# Nanobody design against a Tox-PL-2 domain-containing protein

The target, a Tox-PL-2 domain-containing protein from Nostocales (possibly one domain of it): MSTKHHNEIAIKELLIEQGVLGKHIKLDTGSQDPLYGRIYDDSIGELIATTGHHEGISIEIDGQEIVFDNIHSQGILRLVWMQNLYSPLLDAGGRYEIIENEF

The starting binder, a 122-residue nanobody: QVQLQESGGGLVQPGGSLTLSCAASGYTYNIFIMGWFRQAPGKENEGVAAIFTNIGLTTYADSVKGRFTISRDNAKDTVYLRMNSLKPEDTAIYYCASINIDFDSLEEFEYWGQGTQVTVSS

A model of the two together, with the target as the first chain:
């Protein structure tokens, strides 16, 4: 039996019972302006968003948070993930809006 | 079409061992998690073990810790559940399941196998 659904699933229940926390992380510059809507990933030296919006999925293991996104499908520490992200917004004194939802 | 095919179920005596296999095929998106679930007659579905495919983290239900081991052969997209020291209360239909992710949209897809019967009886 194969099923295509969003994340309302029995596997989530097992993860929660074992203390594994998963989150959707939504990061937003607050602007789709041609300059401030840009987000770069310095680990690859490339522009990864022009809409000011970038997302990832994280899991927390023993106090360490591992993030997965379209660039880092093999996982990357959240601290390193955040350090690699850059937007001209930051040079202007802005900061990202970050919304996290447990799944 | 995505398929998860379980095998390895059967009848064993208490204290015996079985290894279940689940082969995944036909998928488009990356497999993020694979796991085993079981359902005994008249009971709700219970998570047994899971593995995060890209980082190799494993989790287990308390009822099977120390007796069951999940592992994966990434080259074949196959997970195994090695079940030792089996007890009558382990009797159930065992289902393989996966969460696959489209990393471009972060959409998650859950797939299930058809199940394989494990019966532990003297």
């Amino acid at each position: 039996m194969s099923t295509k659904h969003h994340n309302e699933i029995a596997i989530k229940e097992l993860l929660i019972e074992q203390g594994v926390l998963g989150k959707h992380i939504k990061l937003d510059t607050g602007s789709q302006d041609p300059l401030y809507g840009r987000i770069y990933d310095d680990s690859i030296g490339e522009l990864i968003a022009t809409t000011g919006h970038h997302e990832g999925i994280s899991i927390e293991i023993d106090g360490q948070e591992i993030v997965f996104d379209n660039i880092h499908s093999q996982g990357i520490l959240r601290l390193v993930w955040m350090q690699n992200l850059y937007s001209p917004l930051l040079d202007a004194g802005g900061r990202y809006e970050i919304i996290e939802n447990e799944f | 079409q995505v398929q998860l095919q379980e095998s390895g179920g059967g009848l064993v005596q208490p204290g015996g061992s079985l290894t279940l296999s689940c082969a995944a095929s036909g998928y488009t998106y990356n497999i993020f998690i694979m796991g085993w679930f079981r359902q005994a007659p008249g009971k709700e579905n219970e998570g047994v073990a899971a593995i995060f495919t890209n980082i190799g983290l494993t989790t287990y239900a308390d009822s099977v810790k120390g007796r069951f081991t999940i592992s994966r052969d990434n080259a074949k997209d196959t997970v195994y559940l090695r079940m030792n020291s089996l007890k009558p209360e382990d009797t159930a239909i065992y289902y393989c399941a996966s969460i696959n992710i489209d990393f471009d949209s972060l959409e998650e897809f859950e797939y299930w196998g058809q199940g394989t019967q494990v019966t532990v009886s003297s």

The site combined a helical face of the target (Ala10, Ile11, Leu15, Gln18), strand residues (Ile57, Ile59, Ile61, Phe68) and nearby loops (Ile9, Val20, Ser73, Gln74). The nanobody met it with all three CDRs and part of the framework. Numbering is sequential along each chain and follows no antibody scheme.

Every structure and outcome here was computed, and none was measured. Each candidate was made from, and compared with, the best design so far, called the incumbent.

Candidate 1. E108R replaced a CDR3 glutamate that only grazed target His24, Ile57 and Phe103. The bottom line was no predicted change in binding, and the incumbent stayed. The arginine rested against target Phe103, and binder Phe32 reached target Ile59. Tolerance of a charge reversal suggested that the position was peripheral.

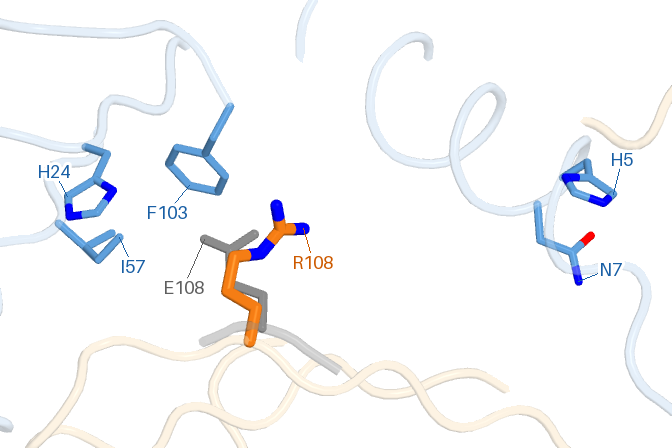
E108R near target His24, Ile57 and Phe103, with the old side chain in gray, the new one in orange and target residues in blue. Here and below, any dashes link polar atoms that lie close in one sampled model; the text counts only contacts that most of the models share.

Candidate 2. I55L+Y111V changed a CDR2 isoleucine lying against target Ile59 and Phe68, and a CDR3 tyrosine with no steady target contact. The predicted effect was unfavorable for binding, and both were dropped. No reliable pose emerged. Leucine may have fitted the hydrophobic patch less well, or Tyr111 may have supported its own loop; the pair could not be separated.

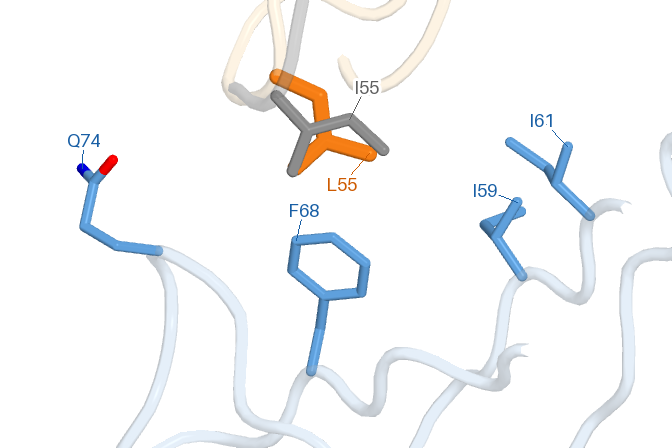
I55L with target Ile59, Ile61, Phe68 and Gln74.

Candidate 3. T59H replaced a CDR2 threonine that touched target Gln18. It appeared detrimental to predicted binding and was discarded. The complex could not be modelled confidently, so crowding of the target helix by the larger ring was only a possible explanation.

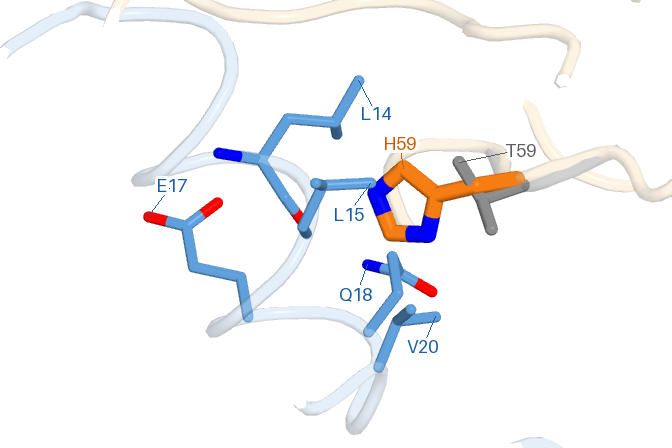
T59H laid onto the incumbent's pose, near target Leu15, Gln18 and Val20.

Candidate 4. N54G removed a CDR2 side chain that hydrogen-bonded to the backbone of target Ser73 and touched Gln74. The predicted outcome was a loss of affinity, so the incumbent stood. Glycine made a backbone hydrogen bond to target Gln74, but the pose shifted and binder contacts with target Val20, Ile57 and Ile61 were lost. A more flexible CDR2 may have held its neighbors less well.

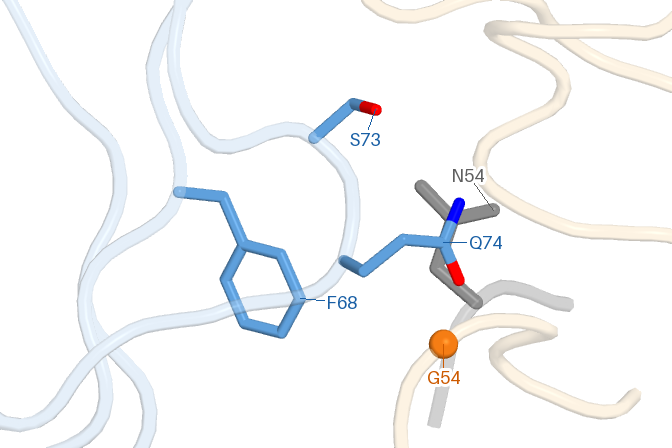
N54G with target Phe68, Ser73 and Gln74.

Candidate 5. I101S+E110K changed two CDR3 residues, which lay against target Ile57 and Ile9 respectively. The result was predicted to be a much looser binder than the incumbent and was set aside. Its pose was uncertain. Either the loss of a hydrophobic side chain or the charge reversal could have been responsible.

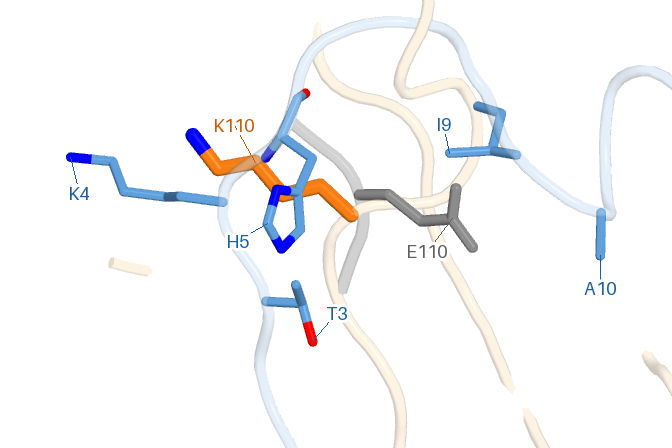
E110K laid onto the incumbent's pose, near target His5, Ile9 and Ala10.

Candidate 6. A50L enlarged a CDR2 alanine that just brushed target Leu14. The variant was predicted to bind about as well and was not adopted. Leucine packed against target Leu14 and the pose moved, adding contacts with target His6, Ile57 and Ile59 while binder Phe37 left target Ala10. Gains and losses may have cancelled.

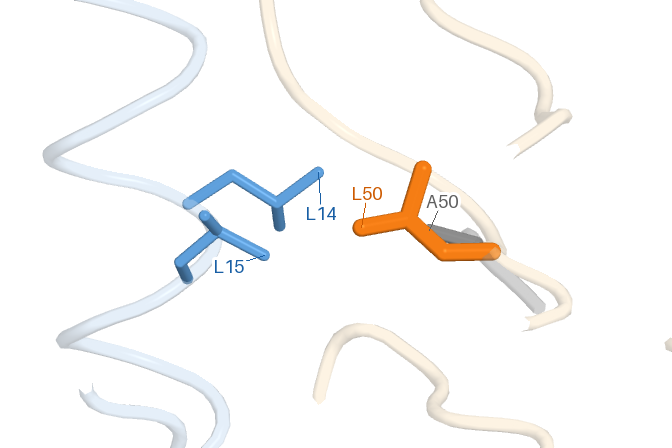
A50L with target Leu14 and Leu15.

Candidate 7. L106Y replaced a CDR3 leucine lying along target Glu55, Gly56 and Ile57. On balance, predicted binding was unaffected, and the incumbent remained. Tyrosine kept those contacts, reached target Asp69, and hydrogen-bonded to target His24 and the backbones of Glu55 and Asn70. The new bonds may only have repaid the cost of taking polar groups out of water.

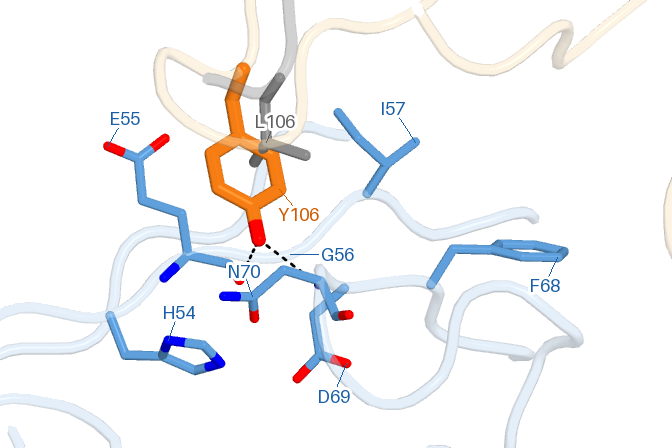
L106Y with target Glu55, Gly56, Ile57, Asp69 and Asn70.

Candidate 8. N54Y put an aromatic ring in place of the asparagine that contacted target Ser73 and Gln74. The computed effect on binding was unfavorable, and it was not kept. Tyrosine touched both residues but lacked the hydrogen bond. The pose shifted, and despite some new contacts, binder Phe37 lost target Ala10 and Ile11, and binder Tyr60 lost its bond to target Gln18. The ring was probably too bulky here.

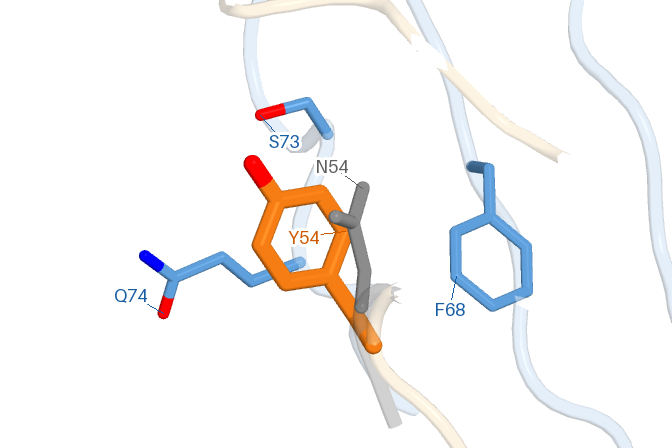
N54Y with target Phe68, Ser73 and Gln74.

Candidate 9. I33G+E107Y changed a CDR1 isoleucine resting on target Ile11 and a CDR3 glutamate without a stable target contact. The pair appeared harmful to modelled binding and was dropped. No dependable pose was found. Lost packing on target Ile11 was a plausible cause, but neither substitution was tried alone.

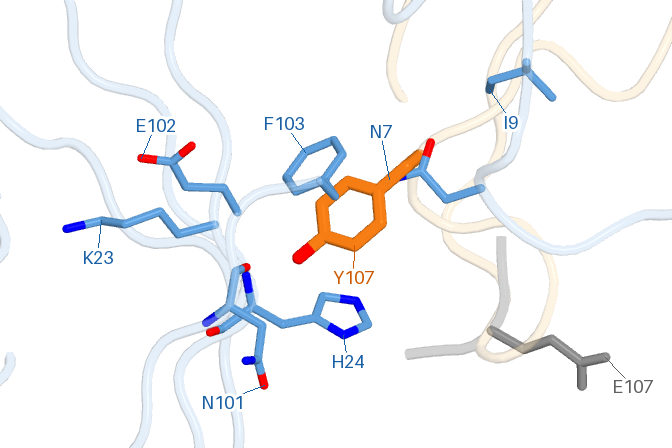
E107Y laid onto the incumbent's pose, near target Ile9, His24 and Phe103.

Candidate 10. F52R replaced the CDR2 phenylalanine seated among target Leu15, Val20 and Ile59. The prediction was a large loss of affinity, and the incumbent stayed. The variant had no trustworthy pose. A charged group would presumably be costly to bury among these hydrocarbon side chains.

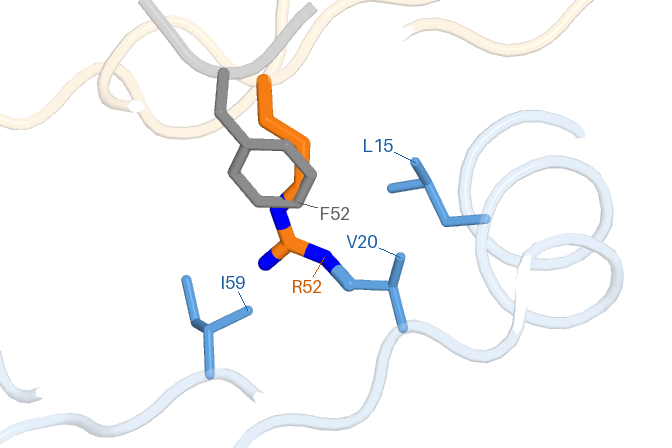
F52R with target Leu15, Val20 and Ile59.

Candidate 11. F52K put lysine in place of the same ring, which contacted target Leu15, Val20 and Ile59. This binder was expected to hold the target far more loosely than the incumbent and was rejected. Again the pose was unresolved. Lysine, like arginine, brought a charge and could probably not reproduce the ring's packing.

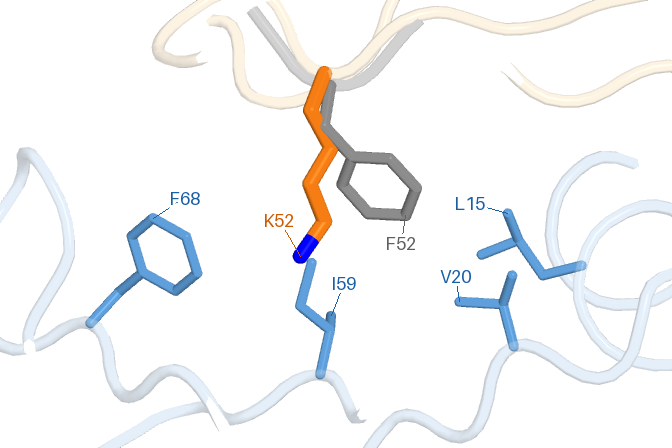
F52K laid onto the incumbent's pose, with target Leu15, Val20, Ile59 and Phe68.

Candidate 12. L57F replaced a CDR2 leucine that touched target Ile61. The variant was predicted to bind the target better and became the incumbent. Phenylalanine kept target Ile61 and also reached Val20. The larger ring apparently bridged two hydrophobic residues where leucine had covered one.

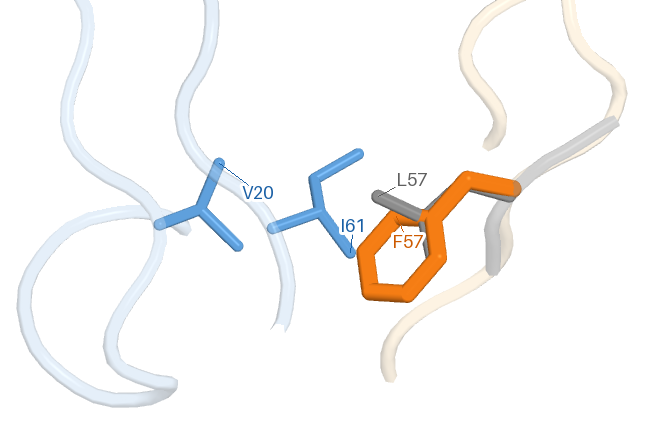
L57F with target Val20 and Ile61.

Candidate 13. N54S+L106Y changed the asparagine beside target Ser73 and Gln74 and the leucine along target Glu55 to Ile57. The bottom line was improved predicted binding, and both were carried forward. Serine touched target Gln74, while tyrosine added contact with target Asp69 and hydrogen bonds to the backbones of Glu55 and Asn70. Binder Phe32 and Ile101 both reached target Phe103. L106Y had been neutral in an earlier background and N54S was never tried alone, so the credit stayed with the pair.

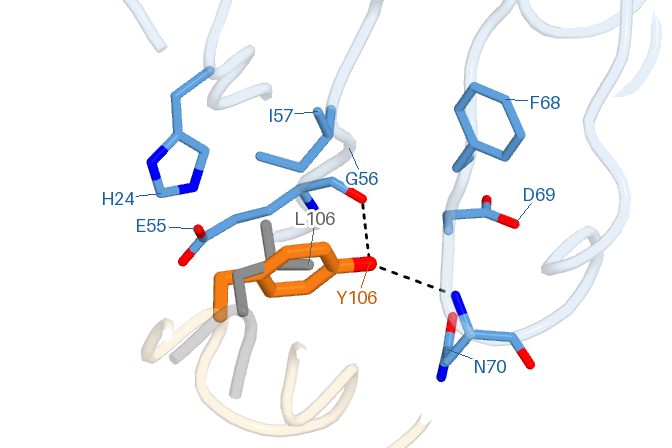
L106Y with target His24, Glu55, Gly56, Ile57, Asp69 and Asn70.

Candidate 14. F57K replaced the ring spanning target Val20 and Ile61. The predicted effect was strongly unfavorable for binding, and Phe57 was retained. Lysine kept target Ile61 and formed a salt bridge with Asp62, but lost Val20. Elsewhere, binder Glu110 gained contacts while Phe32, Ile33 and Leu-sized Ile99 each lost one. The salt bridge was apparently a poor exchange for hydrophobic coverage.

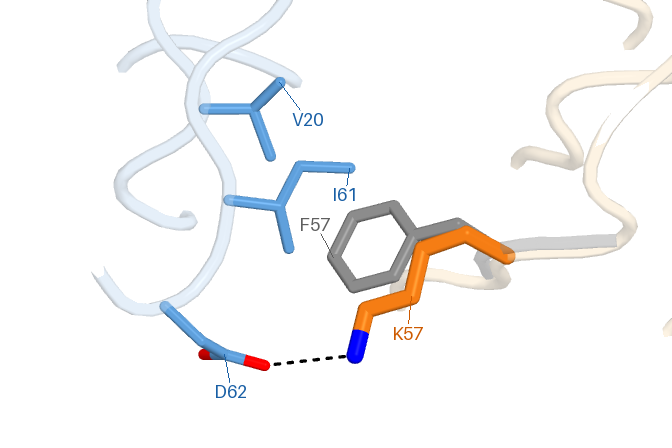
F57K with target Val20, Ile61 and Asp62.

Candidate 15. F52M exchanged the ring against target Leu15, Val20 and Ile59 for a flexible, uncharged chain. It appeared highly detrimental to predicted binding and was discarded. Methionine touched target Ile59 and Phe68 but left Leu15 and Val20. Charge therefore could not explain every loss at this position; the ring's size and shape probably mattered too.

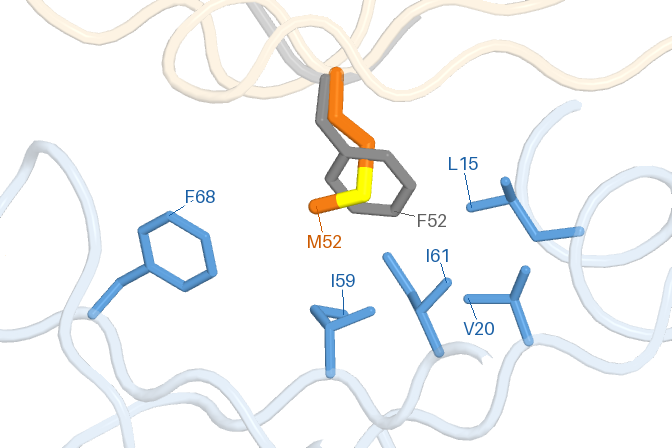
F52M with target Leu15, Val20, Ile59, Ile61 and Phe68.

Candidate 16. F57V+Y106L changed the ring on target Val20 and Ile61, and the tyrosine bonded to the backbones of target Glu55 and Asn70. A large drop in affinity was predicted, and the incumbent held. Valine reached only target Ile61, leucine made no hydrogen bonds, and the shifted pose lost contacts with target Lys12 and Phe103. Either smaller side chain could have contributed.

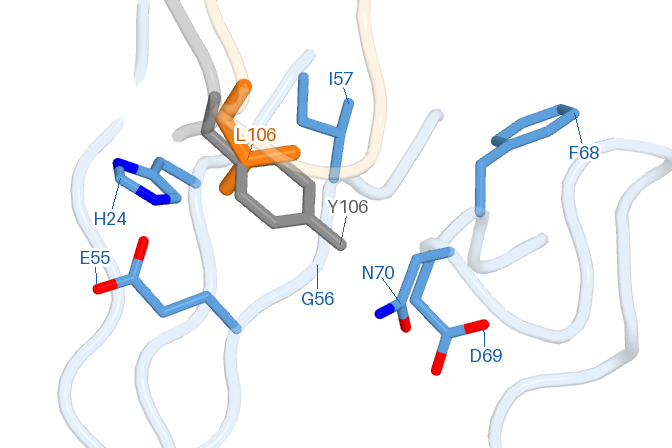
Y106L with target His24, Glu55, Gly56, Ile57, Asp69 and Asn70.

Candidate 17. I99L replaced a CDR3 isoleucine that lay against target Ile11 and Lys12. The result was predicted to be a tighter binder than the incumbent and replaced it. Leucine kept both contacts and added target Ile9, which binder Glu108 also reached. Binder Tyr106 lost target Asp69 and Asn70, and binder Tyr60 lost its bond to target Gln18. Branching farther from the backbone probably suited the surface around target Ile9.

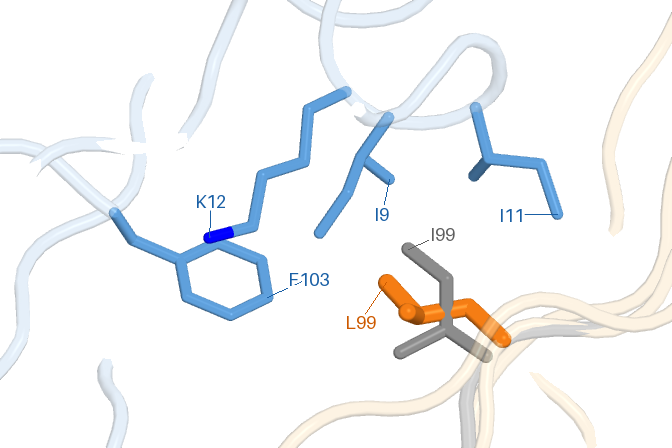
I99L with target Ile9, Ile11, Lys12 and Phe103.

The best design overall carried N54S+L57F+I99L+L106Y: QVQLQESGGGLVQPGGSLTLSCAASGYTYNIFIMGWFRQAPGKENEGVAAIFTSIGFTTYADSVKGRFTISRDNAKDTVYLRMNSLKPEDTAIYYCASLNIDFDSYEEFEYWGQGTQVTVSS

It was predicted to bind far better than the starting nanobody, with a confidently modelled interface in which binder Ser54 hydrogen-bonded to the backbone of target Ser73.

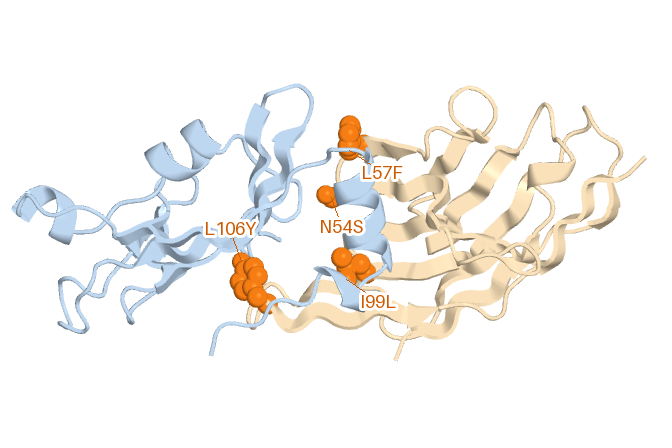
The final complex, with the target in pale blue, the binder in pale orange and the side chains that differ from the start as orange spheres.

For this target, the predictions favored well-fitted hydrophobic side chains above all. At binder position 52 they favored phenylalanine against target Leu15, Val20 and Ile59, and at 57 another phenylalanine across target Val20 and Ile61. Leucine was preferred at 99, against target Ile9, Ile11 and Lys12. A small polar residue suited position 54, beside target Ser73 and Gln74, and serine there was favored together with tyrosine at 106, along target Glu55 to Ile57. Binder Ile33, Ile55, Ile101 and Glu110 also contacted the target, but were changed only in pairs, leaving their individual importance open.

The predictions argued against positive charge at binder positions 52 and 57, methionine at 52, glycine or tyrosine at 54, and histidine at 59. Added contacts at 50 and 108 brought no predicted gain, and extra hydrogen bonds or a salt bridge were not enough by themselves.